A tryptophan near the C-terminus stood out among the many charged residues of this site on the head-tail connector protein from Sphingomonas. The binder was an antibody Fv, numbered here sequentially along each chain. All structures were predicted, and every effect on binding was a computational judgment of the modelled interface rather than a measurement.

Target: MTELVALSDIKNDLGLDPGATDQDARIKRLIKAARRSVEKRIGYSVVGDEPTIPVDDIDVVRQAICLIVATWFALPEGVSVDGRAGSAELPLGVSWLLDPVAKWAED

Starting Fv: VH: QVQLQETGGGLVQPGGSMKISCVTSGFRSSDYDMSWVRQSPGKGLEWVAEIENKYDDYTTYYAPSVKGRFTVSRDDSQNMVYLQMNNLRAEDTGIYYCAQMVHHREAMDYWGQGTTVTVSS VL: DIVLTQTPLTLPVSPGQRATISCRASQSLALFGVSALNWYQQKPGQPPKLLVHAGRNLASGVPARFSGSGSGTDFTLTIHPVEPEDFATYYCQQTRGTVDTFGGGTKLEIK

Each design was compared with the parent sequence, the best one up to that point.

## Design 1: heavy H104→Y

Heavy H104, in CDR-H3, rested against target E39, G43 and Y44. With tyrosine, predicted binding was unchanged, and the parent sequence stayed. The larger ring also reached target S45, but heavy R105 lost its contacts with target K40 and W104, which may have offset the addition.

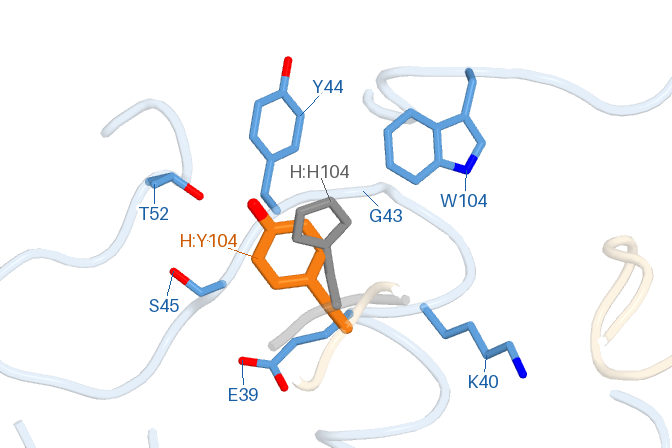
Heavy H104→Y, with the old side chain gray, the new one orange, and target residues including E39, Y44 and S45 blue. The close-ups each come from a single predicted structure, whose polar contacts are dashed; the text counts only contacts that most of the models share.

## Design 2: light F32→N

Light F32, in CDR-L1, lay against target S37, G86 and A88 through L90, its backbone hydrogen-bonded to target R41. Asparagine was a predicted gain and was carried forward. It kept the R41 bond and added hydrogen bonds to the backbone of target A88 and L90, while light L31 met target S87. An amide probably suited this loop because it could pair with backbone groups that a phenyl ring could only cover.

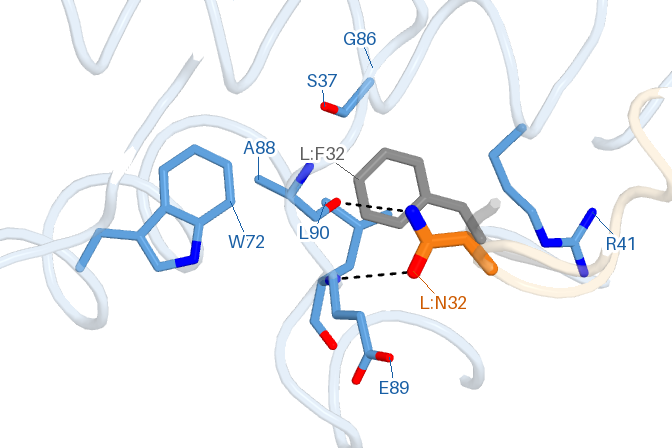
Light F32→N beside target R41, A88, E89 and L90.

## Design 3: heavy H104→Y + light V34→L

Heavy H104 now touched target E39, Y44 and S45, hydrogen-bonding to the S45 backbone, and light V34 in CDR-L1 touched target R41. The pair ranked better and entered the parent sequence. Tyrosine gave up that hydrogen bond but covered target G43, both new side chains reached target W104, and heavy H103 gained a hydrogen bond to target E39. Since tyrosine alone had been neutral, the benefit may have depended on the leucine or on the changed background.

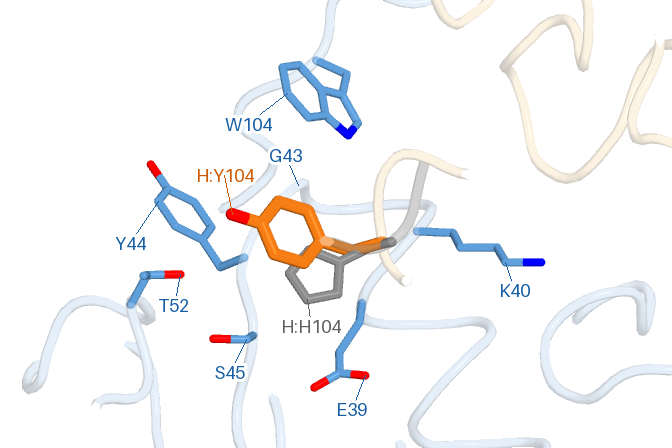
Heavy H104→Y among target E39, G43, Y44, S45 and W104.

## Design 4: heavy Y55→D + light L31→R

Heavy Y55, in CDR-H2, covered target M1, V47 and G48 and hydrogen-bonded to target D49. Light L31, in CDR-L1, leaned on target S87 and E89. The result was a large predicted loss, and the pair was dropped. The Fv could not be placed reliably, leaving its new contacts unknown. Lost nonpolar contact, or a carboxylate near target D49, may have contributed.

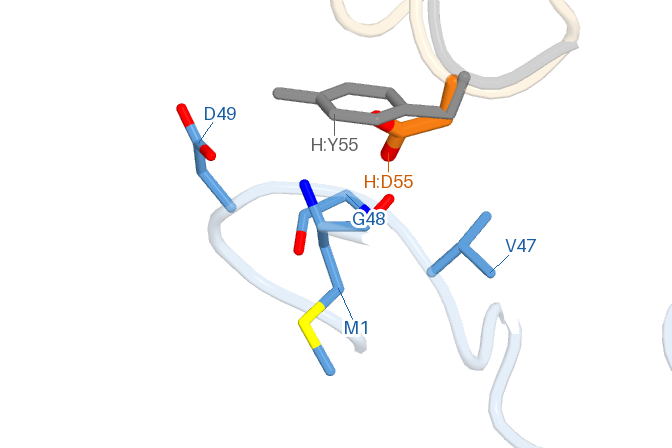
Heavy Y55→D overlaid on the parent's pose, near target M1, V47, G48 and D49.

## Design 5: light L31→A + light L34→F

These CDR-L1 leucines met different patches: light L31 touched target S87 and E89, and light L34 touched target R41 and W104. Replacing both was computed to be unfavorable, so the leucines stayed. Alanine made no lasting contact, phenylalanine lay against target K40 instead, and light N32 lost its bond to target R41. A new bond from light R56 to the target A105 backbone apparently did not make up for the disturbed loop contacts.

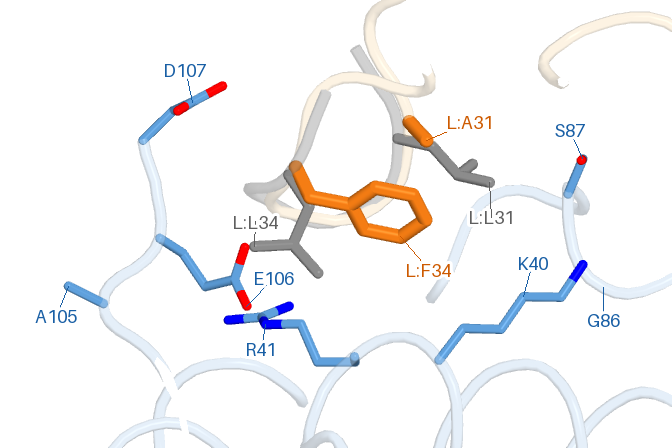
Light L31→A + light L34→F with target K40, R41, S87 and A105.

## Design 6: heavy N53→W + light G33→T

Heavy N53, in CDR-H2, only grazed target R36, while light G33, in CDR-L1, shared a backbone-to-backbone hydrogen bond with target D107. Predicted binding was sharply reduced, and neither substitution was kept. No dependable binding geometry emerged. The indole may have been too bulky, or threonine may have distorted a backbone that relied on glycine's flexibility.

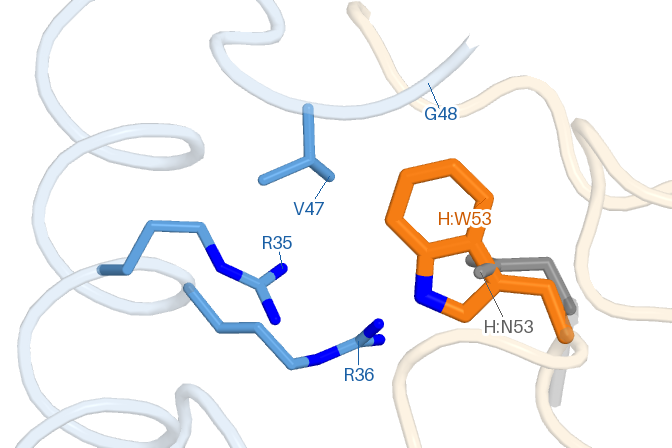
Heavy N53→W overlaid on the parent's pose, near target R35, R36, V47 and G48.

## Design 7: light D100→A

Light D100, in CDR-L3, formed a salt bridge with target R84. Alanine ranked about the same and was not adopted. The bridge disappeared with nothing in its place, so it was probably dispensable, perhaps because the heavy chain also engaged that arginine.

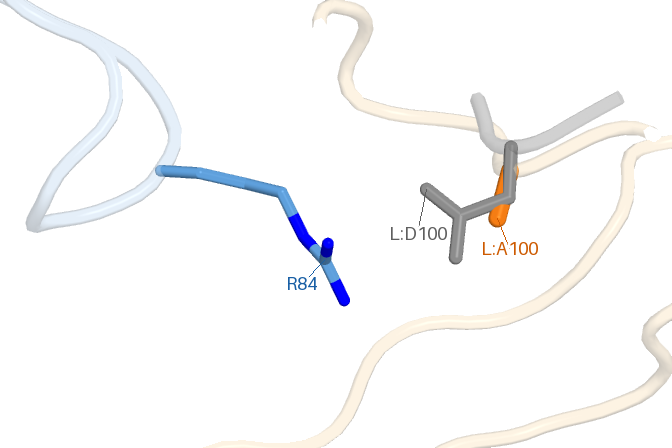
Light D100→A next to target R84.

## Design 8: heavy Y55→W

Heavy Y55 lay over target M1, V47 and G48, with a hydrogen bond to target D49. Tryptophan was computed to be neutral, and tyrosine remained. The indole covered the same residues without the hydrogen bond, suggesting that aromatic coverage mattered more here than that polar contact.

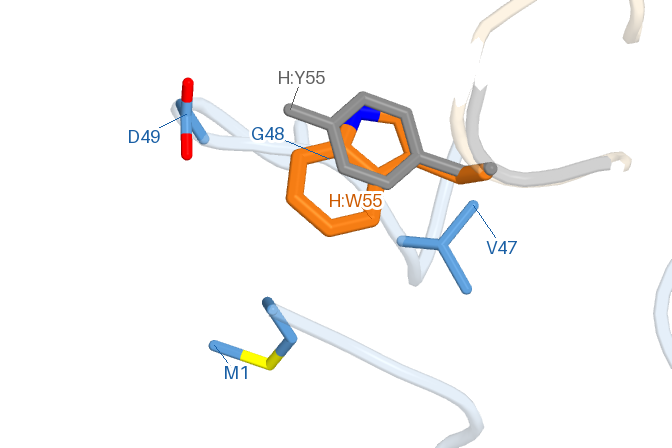
Heavy Y55→W with target M1, V47, G48 and D49.

## Design 9: light N57→R

Light N57, in CDR-L2, made only glancing contact with target W104 and A105. Arginine was predicted to strengthen binding and joined the parent sequence. It lay along target W104, hydrogen-bonded to the A105 backbone and formed a salt bridge with D107, although light L34 lost touch with the tryptophan. Its length and positive charge likely suited the target's acidic tail.

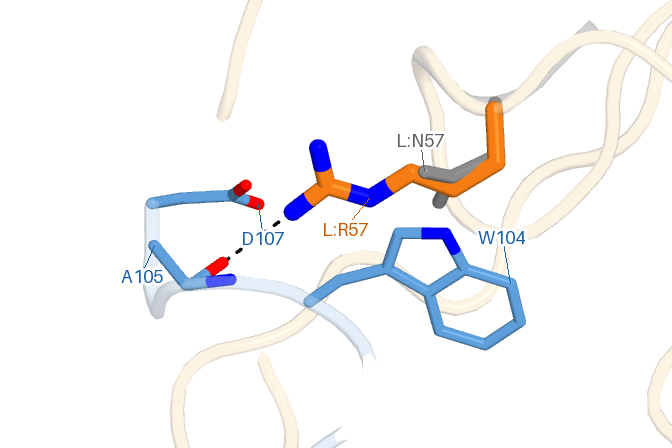
Light N57→R beside target W104, A105 and D107.

## Design 10: heavy N53→Y + light A36→K

Heavy N53 brushed target R36, and light A36, in CDR-L1, had no consistent target contact. Predicted binding improved, and both substitutions were carried forward. Tyrosine only skimmed target R35, E39 and V47, and lysine scarcely reached target K40.

Elsewhere, heavy D57 gained a salt bridge to target K32, heavy Y55 a backbone hydrogen bond to target R35, and heavy Y104 contact with target K40. Heavy D31 no longer sat near the like-charged target D49, while heavy D33 lost its bridge to target R36. The benefit may therefore have been indirect, and it could not be assigned to either substitution.

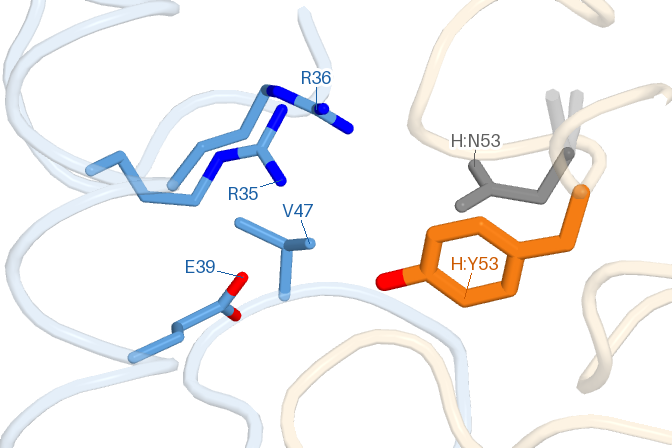
Heavy N53→Y near target R35, R36, E39 and V47.

## Design 11: heavy T59→H + light H53→S

Heavy T59, in CDR-H2, hydrogen-bonded to target K32, and the framework residue light H53 rested on target W104. This design ranked far worse and was discarded. Neither new side chain held a target contact, and the Fv shifted. Heavy D56 lost bonds to target K32 and R35, and heavy Y55 to target D49, although heavy D33 gained salt bridges. One or both original residues probably helped hold the Fv in position.

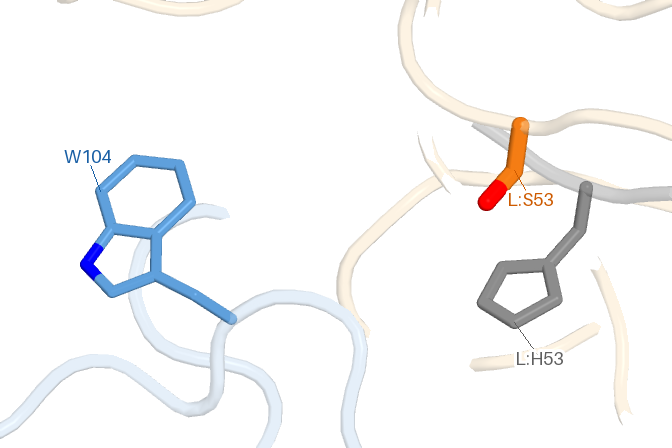
Light H53→S beside target W104.

## Design 12: light T98→L

Light T98, in CDR-L3, lightly touched target R84 and A85. Leucine made no clear difference to predicted binding and was not retained. It hydrogen-bonded to target R84 through its backbone, so the side chain probably had little role.

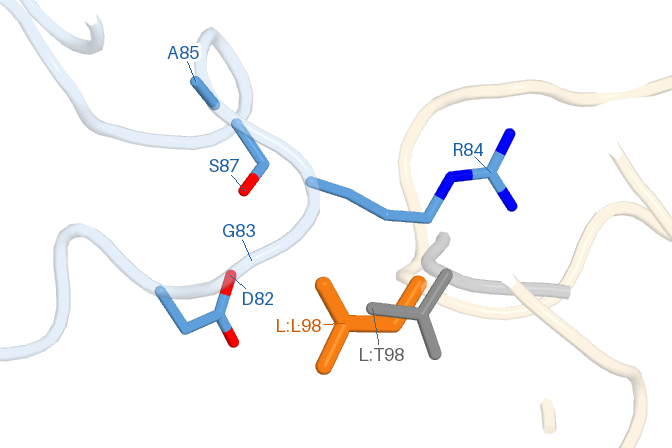
Light T98→L near target G83, R84 and A85.

## Design 13: heavy R28→K

Heavy R28, in CDR-H1, made a salt bridge with target E50. The lysine design ranked level with the parent sequence, which stood. Lysine paired with target D49 instead, apparently an even trade between neighboring acids.

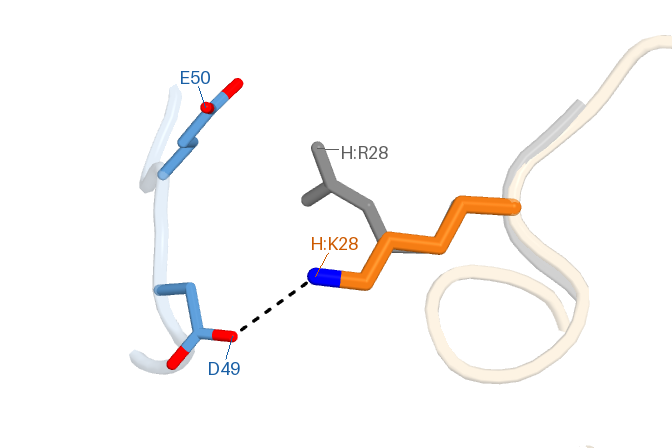
Heavy R28→K with target D49 and E50.

## Design 14: light S35→N

Light S35, in CDR-L1, hydrogen-bonded to target D107 through both backbone and side chain. Predicted binding held steady with asparagine, and serine was kept. The backbone bond was lost, but the amide still bonded to target D107, which seemed sufficient.

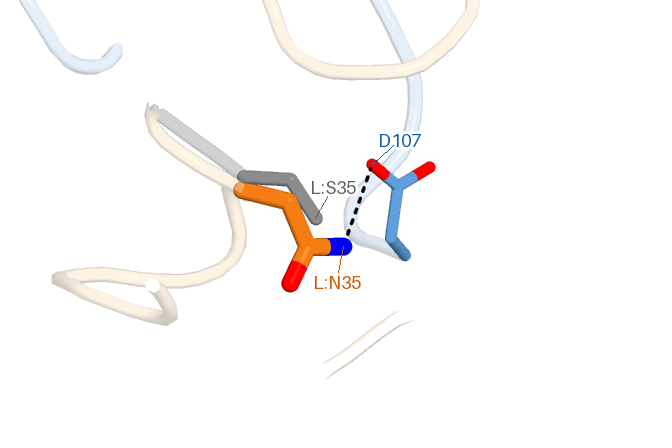
Light S35→N next to target D107.

## Design 15: heavy R28→E

This substitution reversed the charge of heavy R28, the partner of target E50. It was computed to have little effect and was not taken up. Glutamate found no steady partner, suggesting that the salt bridges made here by arginine and lysine contributed little.

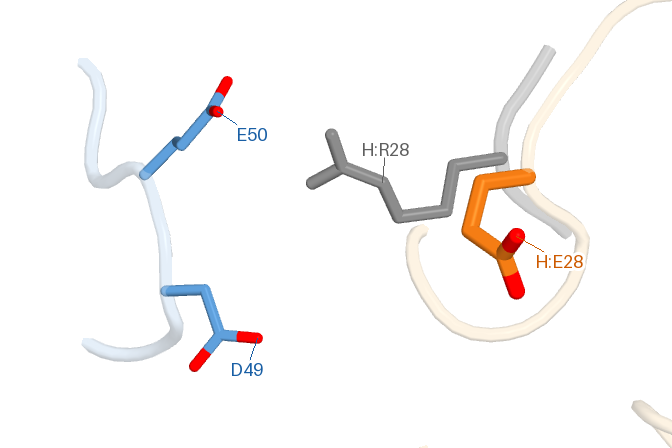
Heavy R28→E with target D49 and E50.

## Design 16: light R56→K

Light R56, in CDR-L2, formed a salt bridge with target D107. Lysine brought neither a predicted gain nor a loss, so arginine stayed. The bridge persisted, and either cation appeared adequate.

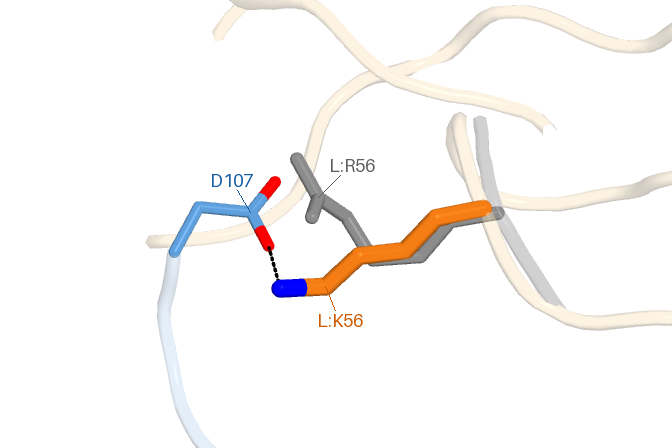
Light R56→K beside target D107.

## Design 17: heavy Y104→G

Heavy Y104 spread across target E39, K40, G43, Y44 and S45. Glycine was predicted to weaken binding greatly and was rejected. It made only faint contact with target E39 and K40, and heavy H103 no longer lay against E39, though heavy D33 regained its bridge to target R36. Because histidine and tyrosine had ranked alike, the likely need was for a ring to fill this surface.

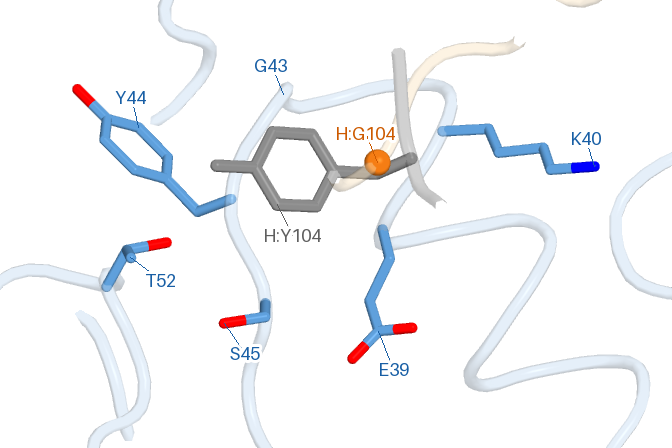
Heavy Y104→G among target E39, K40, G43, Y44 and S45.

## The final sequence

Design 10 was the best overall and ranked far better than the start, with a confidently predicted interface. It carried heavy N53→Y + H104→Y and light F32→N + V34→L + A36→K + N57→R.

Final Fv: VH: QVQLQETGGGLVQPGGSMKISCVTSGFRSSDYDMSWVRQSPGKGLEWVAEIEYKYDDYTTYYAPSVKGRFTVSRDDSQNMVYLQMNNLRAEDTGIYYCAQMVHYREAMDYWGQGTTVTVSS VL: DIVLTQTPLTLPVSPGQRATISCRASQSLALNGLSKLNWYQQKPGQPPKLLVHAGRRLASGVPARFSGSGSGTDFTLTIHPVEPEDFATYYCQQTRGTVDTFGGGTKLEIK

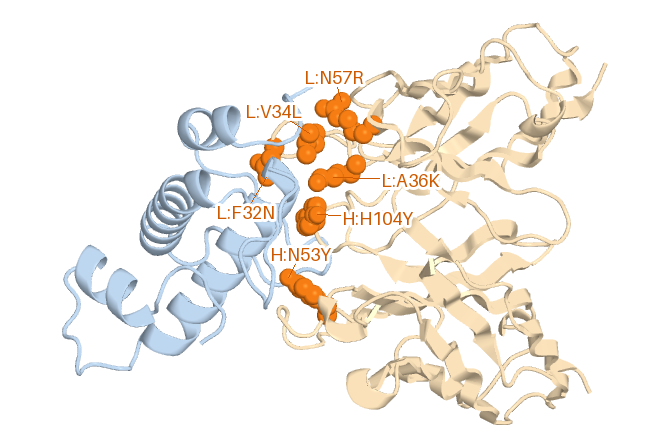
The final complex, with the target pale blue, the Fv pale orange, and side chains that differ from the start as orange spheres.

## What the predictions favored

The clearest predicted gains came from polar side chains matched to target loops: a small amide at light 32 for the backbone of target A88 and L90, and a long cation at light 57 for target W104 through D107. The predictions also favored a ring at heavy 104, over target E39 to S45, and accepted either aromatic tried at heavy 55. Light L34, heavy Y53 and light K36 were favored only as members of pairs. In the final model, acidic CDR-H2 residues met target K32, R35 and R36.

The salt bridges at heavy 28 and light 100 appeared dispensable, and light 35, 56 and 98 tolerated the substitutions tried. The predictions argued against removing the side chain at heavy 104. On the less direct evidence of paired substitutions, they also disfavored charges at heavy 55 and light 31, exchanging the light 31 and 34 leucines for alanine and phenylalanine, combining tryptophan at heavy 53 with threonine at light 33, and giving up the contacts of heavy T59 and light H53.